# Side-chain replacements in a nanobody against a DUF2141 protein

The target is a DUF2141 domain-containing protein from Spirosomataceae.

Target sequence: MSIFLAALLALPRPAPNPPNKATLTVEIRNIRDNEGRIQLGLFKPSAGFPDKAKPFDTRMIAATKGSVQLVFAVEPGEYALAAYHDINSNGKLDTRLLGIPKEPYGFSNNVRPRMSAPSFADCKVVIGHDNKVIHIQLK

Starting nanobody (both chains are numbered sequentially): EVKLVESGGGLVQPGGSLRLSCAASGSISSLQAVGWYRQTPGKQRDLVADIYNDGVTQYGDSVKGRFTISRDNTKNTVYLQMNSLKPEDTAVYYCYGFDRDFKEYWGQGTQVTVSS

Predicted starting complex, target first:
Amino acid sequence: MSIFLAALLALPRPAPNPPNKATLTVEIRNIRDNEGRIQLGLFKPSAGFPDKAKPFDTRMIAATKGSVQLVFAVEPGEYALAAYHDINSNGKLDTRLLGIPKEPYGFSNNVRPRMSAPSFADCKVVIGHDNKVIHIQLK
Amino acid sequence: EVKLVESGGGLVQPGGSLRLSCAASGSISSLQAVGWYRQTPGKQRDLVADIYNDGVTQYGDSVKGRFTISRDNTKNTVYLQMNSLKPEDTAVYYCYGFDRDFKEYWGQGTQVTVSS
């Protein structure tokens, strides 16, 4: 029985985080089809969140019906996240913020806006030194 | 405006290896991510791998453990090392990137063929 798990040692791995960063894993759920892109913005505290602030960092991946997973390496702190399913694949982030209220979207803590966009405080996720996993349900 | 140019495609036997390169005309650090998608005729483009400015990588399920993406900022180039190649890996491989405004940049594609 000489077959060791050497293939596991050859598996690609994320680079180790710098000493002051943690891994934030975000699973985007309820993706309705395979067209377009899932866009994910990571924001620091701002009164302009989500539609009048620029994201601190971003991720993008081809949409897959069901769910996708996206990862950030971030310093400890307070963050909020906004996710969008850009079905036509032609929008810029600014265009989406300005003109696409009807495409599927979601926020950290799965906040459901009623009369206005949610605040940063509603969507706040606190990252310490430990890795964290969150889920965002698109609507 | 960034331009992405692939090289390194070709014909290889099953079980073999190839290394793809993607050179950027502008600073590669101006892109949030750089990587590869691949496409077979009649199918949509699938993620192979990408690498972000912070070093985080993503891999498609079918290539995990066989492919490795890396970045050399001094050469303004991203590499895809493809090992243990299978006939199912036959496709056109496109270098791909996006900036912080989600604007996408695509290379012209390079053919990889895995065949006896």
């Amino acid at each position: 029985m000489s077959i060791f798990l050497a293939a596991l040692l050859a598996l690609p791995r994320p680079a180790p985080n710098p000493p002051n960063k943690a891994t934030l894993t975000v699973e985007i759920r309820n993706i309705r089809d395979n067209e377009g892109r899932i866009q994910l913005g990571l924001f620091k505290p701002s009164a302009g969140f989500p539609d009048k602030a620029k994201p601190f960092d971003t991720r993008m991946i081809a949409a897959t019906k069901g769910s996708v997973q996206l990862v950030f390496a971030v310093e400890p702190g307070e963050y909020a996240l906004a996710a969008y399913h850009d079905i036509n694949s032609n929008g810029k982030l600014d265009t989406r913020l300005l003109g696409i209220p009807k495409e599927p979207y979601g926020f950290s803590n799965n906040v459901r806006p009623r009369m206005s966009a949610p605040s940063f405080a509603d969507c706040k996720v606190v990252i310490g030194h430990d890795n964290k996993v969150i889920h965002i349900q698109l609507k | 405006e960034v331009k992405l140019v692939e090289s390194g495609g070709g014909l290889v036997q099953p079980g073999g290896s190839l290394r793809l390169s993607c050179a950027a005309s502008g600073s590669i650090s101006s892109l949030q991510a750089v990587g590869w998608y691949r496409q077979t005729p009649g199918k949509q483009r699938d993620l192979v791998a990408d690498i972000y400015n912070d070093g985080v990588t993503q891999y498609g399920d079918s290539v995990k453990g066989r492919f490795t993406i890396s970045r050399d900022n001094t050469k303004n180039t991203v590499y895809l090392q493809m090992n243990s190649l299978k006939p199912e890996d036959t496709a056109v491989y496109y270098c791909y990137g996006f900036d912080r405004d989600f604007k996408e940049y695509w290379g012209q594609g390079t053919q990889v063929t895995v065949s006896s």

All structures and outcomes here are computed predictions about the binding interface, not measurements.

1. The starting nanobody serves as the reference, the best design so far. F98Y adds a hydroxyl to a CDR3 ring that rests against target R59 and M60. In the prediction, the variant looks like neither a better nor a worse binder. Y98 keeps those contacts and hydrogen-bonds to the M60 backbone, while binder Q58 bonds to the backbone of target Q69. These bonds may only repay the cost of shedding water, and F98 stays.

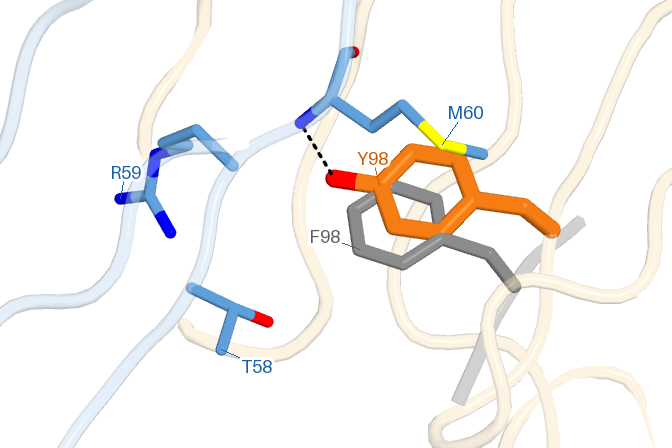
F98Y near target T58, R59 and M60, with the old side chain in gray, the new one in orange and target residues in blue. Only one of the repeated predictions is pictured each time, with dashes for its possible hydrogen bonds; the text follows the consensus of the predictions, so the two can differ.

2. D101N removes the charge from a CDR3 residue that has no consistent contact with the target. The modelled interaction is preserved. N101 only grazes target K92, so it probably lies too far out for the replacement to matter. The reference is unchanged.

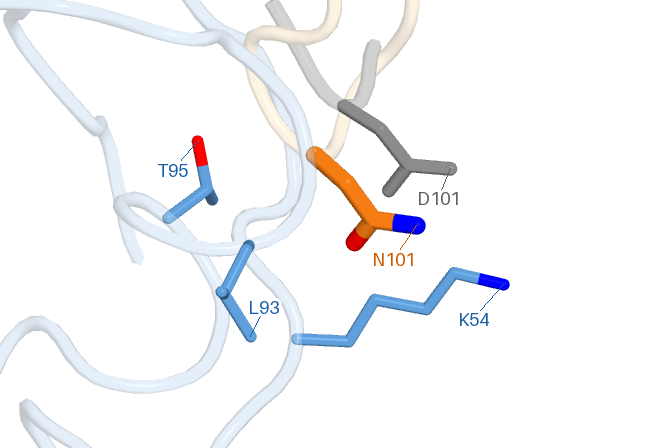
D101N with target K54, L93 and T95.

3. Q32N shortens a CDR1 side chain that hydrogen-bonds to target D57. The prediction suggests that this may render the binder more potent than the reference. N32 bonds to both D57 and T58, and binder F98 now leans on target T58, although framework Y37 loses its bond to the backbone of target A62. The shorter amide probably suits the spacing of this strand and has less flexibility to give up. This design becomes the reference.

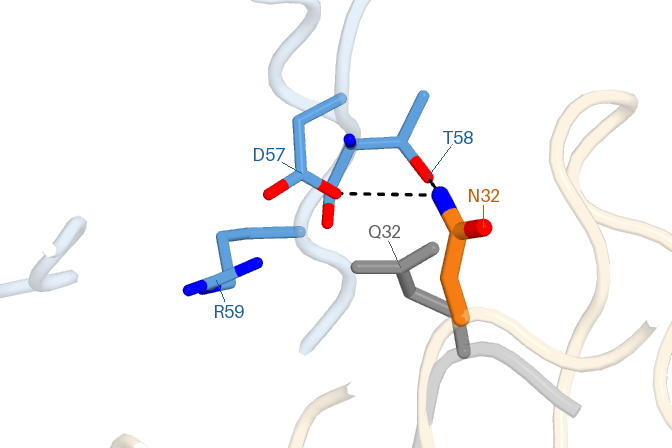
Q32N with target D57, T58 and R59.

4. R100L exchanges a long, charged CDR3 side chain for a branched hydrophobic one. In the reference, R100 only brushes target P55, F56 and T58. The variant is predicted to bind better. L100 settles against target D57 and T58, suggesting that a compact side chain can cover this stretch of strand where arginine stays loose. The reference now carries Q32N+R100L.

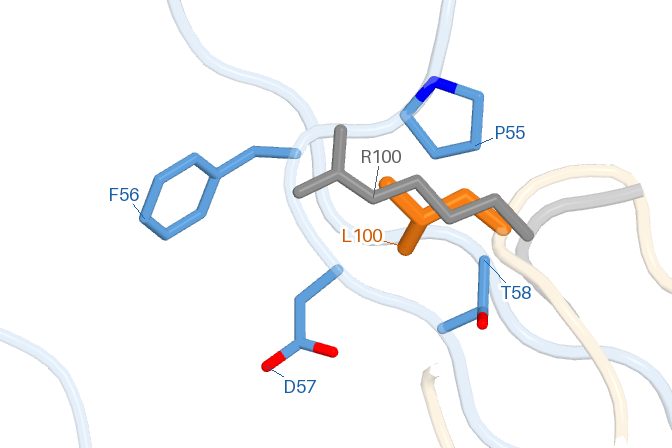
R100L with target P55, F56, D57 and T58.

5. L100F puts an aromatic ring in place of the leucine lying against target D57 and T58. The computed outcome for target engagement is a loss. F100 makes only glancing contact along target residues P55 to T58. Hydrophobicity alone is apparently not enough, and the larger, flat ring may be unable to sit as closely as leucine. L100 is retained.

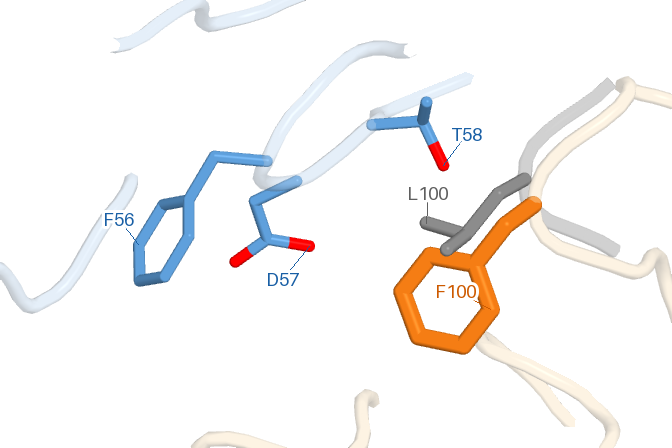
L100F with target F56, D57 and T58, with the old binder laid onto the new pose.

6. Q58V places a small hydrophobic residue in CDR2, where glutamine lightly touches target M60, I61 and L70. The modelled variant looks about as good a binder as the reference. V58 has no lasting contact with the target and seems too short to use these hydrophobic neighbours. The design is not carried forward.

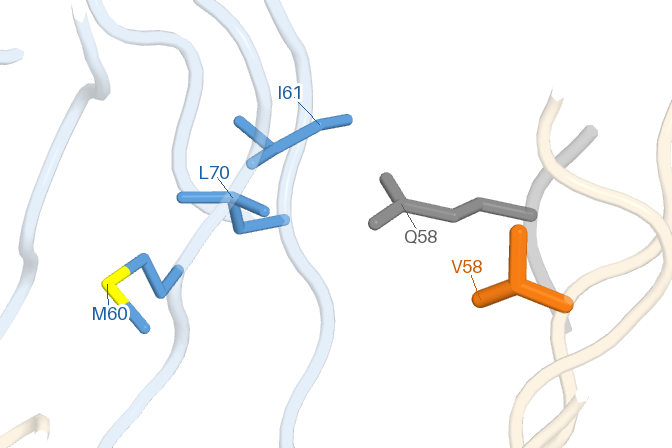
Q58V with target M60, I61 and L70.

7. Q58A trims the same glutamine, with its faint contacts to target M60, I61 and L70, down to a methyl group. The predicted interaction is preserved. Like valine, alanine makes no stable contact, so the glutamine side chain probably contributes little in this reference. Q58 remains.

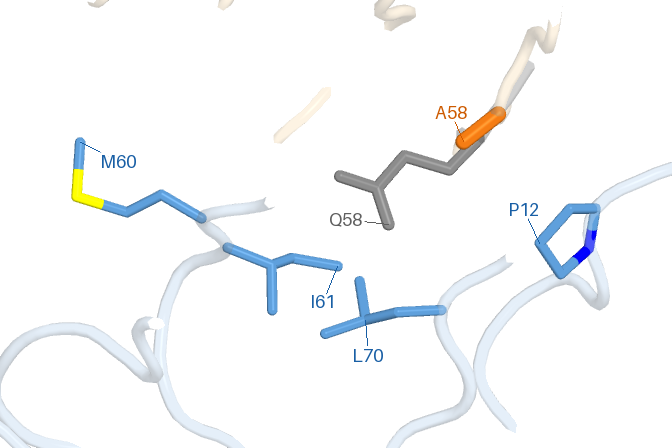
Q58A with target P12, M60, I61 and L70.

8. E104L replaces a CDR3 glutamate that forms a salt bridge with target R37 and lies against target M60. According to the model, this may leave the binder just as potent. L104 nestles against both residues. Arginine has a hydrocarbon stem as well as a charged tip, so nonpolar contact plausibly makes up for the lost salt bridge. The reference keeps E104.

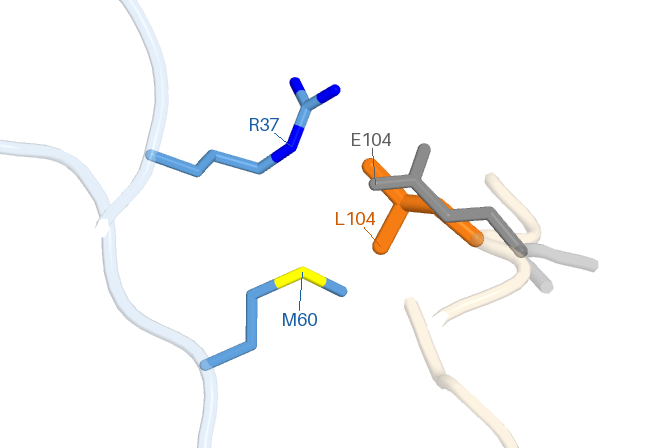
E104L with target R37 and M60.

9. L100K brings a positive charge back to the CDR3 position where leucine meets target D57 and T58. The variant is predicted to bind worse. K100 forms no salt bridge with D57 and merely skims T58. Together with arginine and phenylalanine, this suggests that a close fit counts for more here than an opposite charge or extra bulk. L100 stays.

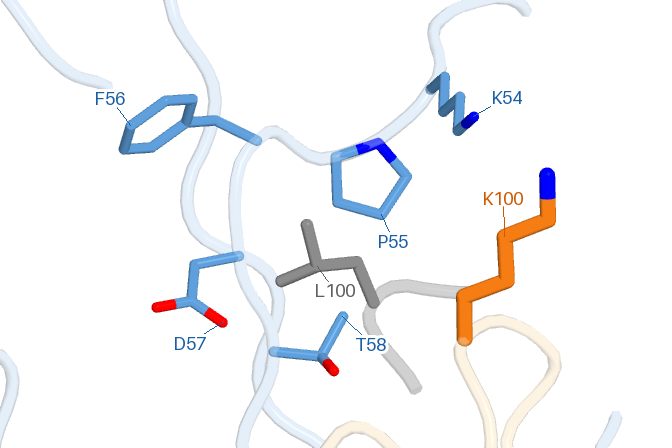
L100K with target K54, P55, F56, D57 and T58.

10. F102Y adds a hydroxyl to a CDR3 ring that sits among target Q39, L40, T58 and M60. The computed outcome for engagement is no change. Y102 stays against Q39, T58 and M60 and hydrogen-bonds to the backbone of target L40 and G41. The ring probably does most of the work, with the new bonds offsetting the burial of a polar group. F102 is kept.

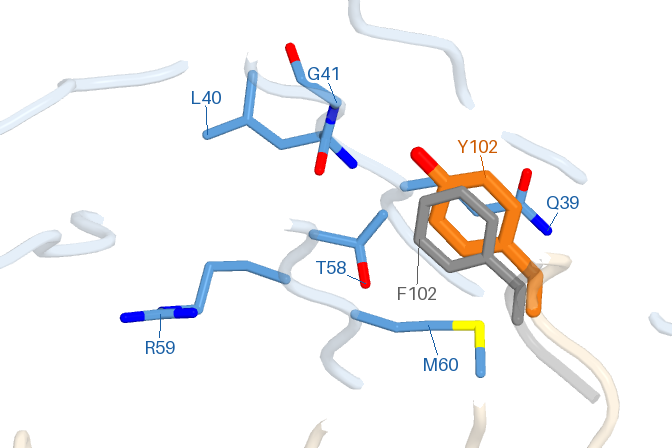
F102Y with target Q39, L40, G41, T58, R59 and M60.

11. F102E swaps that ring, with its contacts to target Q39, L40, T58 and M60, for a carboxylate. In the prediction, the variant looks like a much worse binder. E102 only grazes target Q39, T58, Y84, G91 and K92. Binder F98 loses contact with target T58 and R59, and binder L100 with T58, although binder Y52 gains a bond to the target M60 backbone. The ring seems to anchor its CDR3 neighbours too, and it remains in the reference.

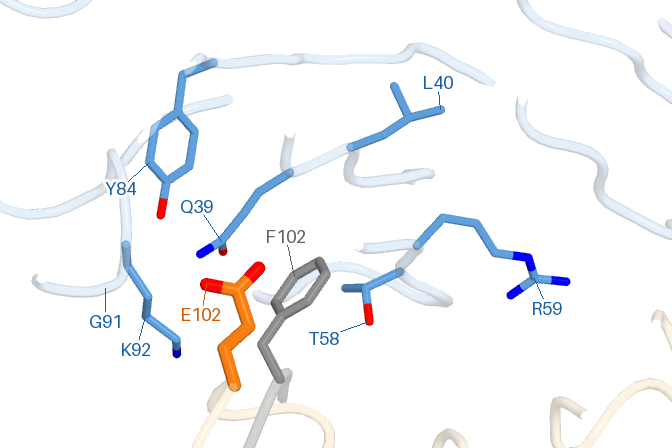
F102E with target Q39, L40, T58, R59, Y84, G91 and K92.

12. Y52G removes a CDR2 side chain whose ring lies against target R59. The modelled interaction is greatly weakened. The variant cannot be placed reliably on the target, so its contacts cannot be read. Loss of the ring's broad surface against arginine is a likely cause, though glycine may also loosen the loop. Y52 is retained.

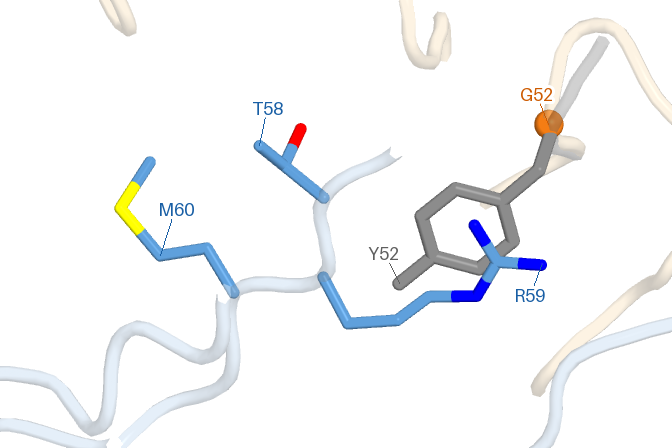
Y52G with target T58, R59 and M60, with the variant laid onto the earlier design's pose.

13. F98M puts a flexible, sulfur-containing chain in place of the CDR3 ring that now touches target T58, R59 and M60. The prediction suggests that this may make the binder more potent. M98 rests on M60 alone, and binder E104 loses contact with that residue, but binder Y52 and Q58 both gain hydrogen bonds to its backbone. Methionine may let CDR2 settle against the strand in a way that neither phenylalanine nor tyrosine allows. The reference becomes Q32N+F98M+R100L.

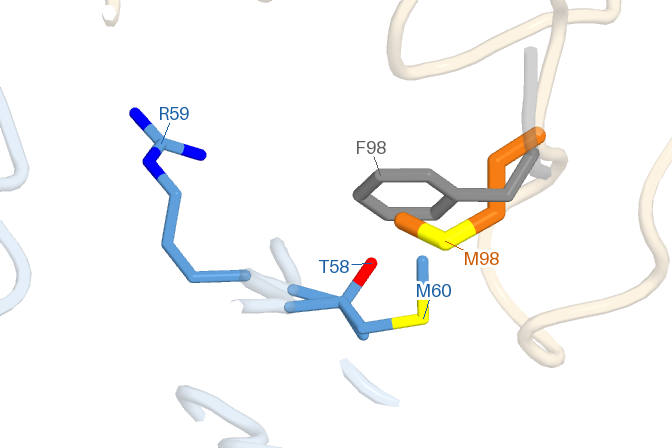
F98M with target T58, R59 and M60.

14. Y52K substitutes lysine for the CDR2 tyrosine, which now both covers target R59 and bonds to the target M60 backbone. The variant is predicted to bind far worse. As with glycine, no trustworthy binding arrangement emerges. Both replacements remove the ring and its hydroxyl, which is the likely shared cause, and lysine may also be repelled by R59. The reference keeps Y52.

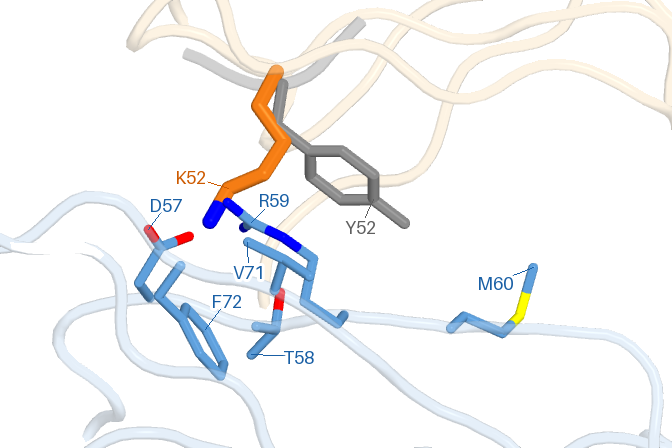
Y52K with target D57, T58, R59, M60, V71 and F72, with the variant laid onto the earlier design's pose.

15. V56F enlarges a CDR2 residue that fits against target V71 and F72. The computed outcome for engagement is a loss. F56 of the binder keeps V71 but touches target R59 instead of F72. Binder D54 also loses its close fit against target A73, and binder F102 its contact with target M60. The bulky ring probably shifts the binder enough to disturb both loops, and V56 stays.

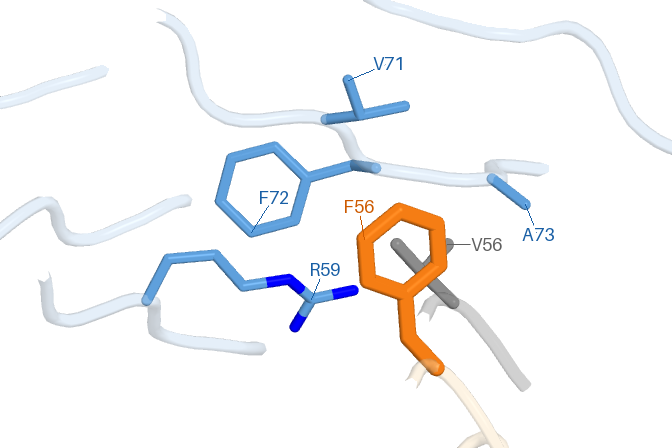
V56F with target R59, V71, F72 and A73.

16. D54G removes a CDR2 carboxylate that lies close to the like charge of target D57. This aspartate also forms a salt bridge with target R59, touches target A73 and hydrogen-bonds to its backbone. The modelled variant looks like a much worse binder. G54 holds no consistent contact, and binder V56 loses target F72. The bonds made by aspartate evidently outweigh any repulsion, and glycine may also make the loop more mobile. D54 is retained.

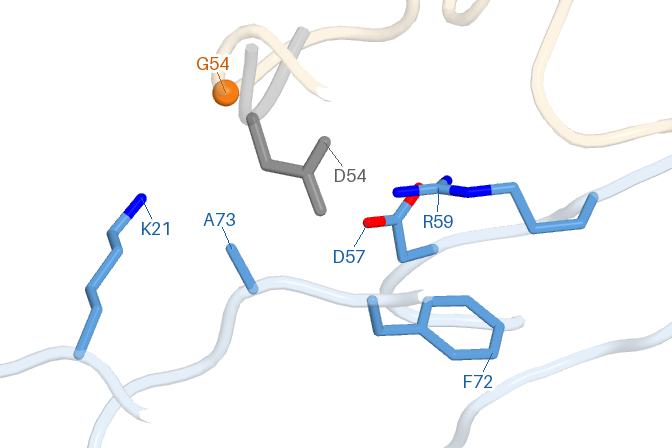
D54G with target K21, D57, R59, F72 and A73.

17. D99L makes a CDR3 position hydrophobic where aspartate only just reaches target T58. The predicted interaction is preserved. L99 touches T58 no more firmly, so this side chain probably has too little target surface within reach for its chemistry to matter. The reference is unchanged.

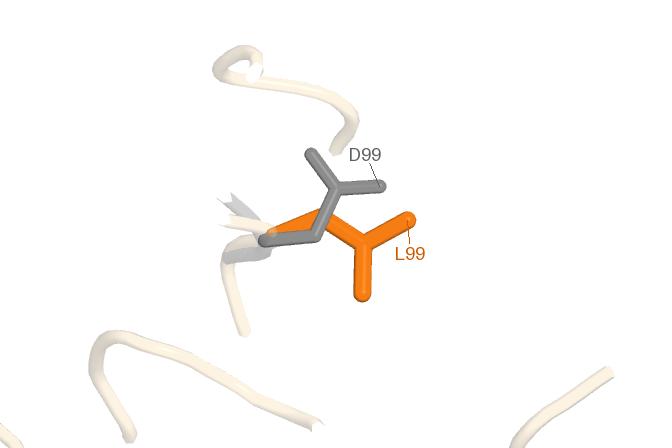
D99L, with no target residue close enough to be drawn.

18. F102Y is now made in the reference carrying M98, where the CDR3 phenylalanine contacts target Q39, T58 and M60. The prediction suggests that it may render the binder less potent. Y102 keeps Q39 and T58 but loses M60, and the backbone bonds seen in design 10 do not form. The hydroxyl may be tolerable only when it finds partners, which shows how a replacement can be neutral in one background and costly in another. F102 stays.

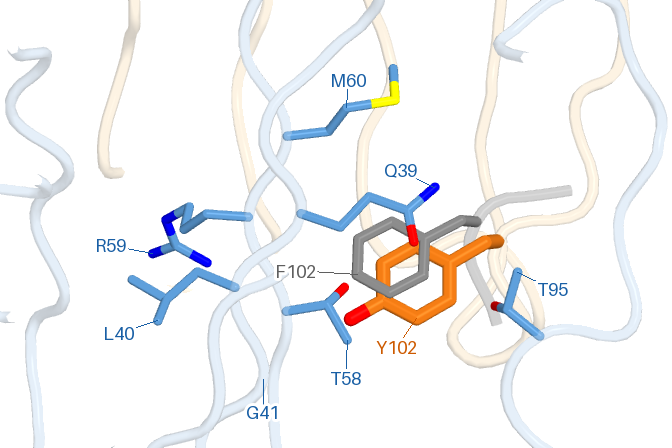
F102Y with target Q39, L40, G41, T58, R59, M60 and T95.

The best design overall is design 13, Q32N+F98M+R100L. It is predicted to bind far better than the starting nanobody, and its interface is modelled with confidence.

Final sequence: EVKLVESGGGLVQPGGSLRLSCAASGSISSLNAVGWYRQTPGKQRDLVADIYNDGVTQYGDSVKGRFTISRDNTKNTVYLQMNSLKPEDTAVYYCYGMDLDFKEYWGQGTQVTVSS

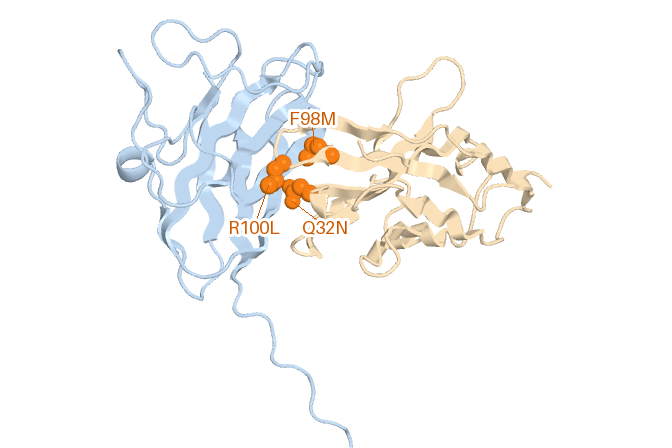
The whole final complex, with the target in pale blue, the binder in pale orange and the side chains that differ from the start as orange spheres.

The predictions favor a binder that fits closely along the target strand from D57 to M60, with support from target Q39 on one hand and V71 to A73 on the other. Three binder positions appear to carry the interface. Y52 supplies an aromatic ring against target R59 and a hydrogen bond to the M60 backbone. D54 supplies a short acidic side chain for target R59 and the A73 backbone. F102 supplies a nonpolar ring against target Q39, T58 and M60.

Around these anchors, the predictions favor side chains of modest size: a short amide at binder position 32 for target D57 and T58, flexible methionine at 98 for target M60, branched leucine at 100 for target D57, and small hydrophobic valine at 56 for target V71 and F72. Binder positions 58, 99, 101 and 104 tolerate the replacements tried. However, Q58 bonds to the target M60 backbone and D101 pairs with target K54 in the final model, so their earlier tolerance may not carry over.

The predictions disfavor losing the ring at 52 or the carboxylate at 54, putting an acid at 102, placing phenylalanine at 56 or 100, and using a long basic side chain at 100. Tyrosine at 102 offers no predicted gain and is a liability alongside M98.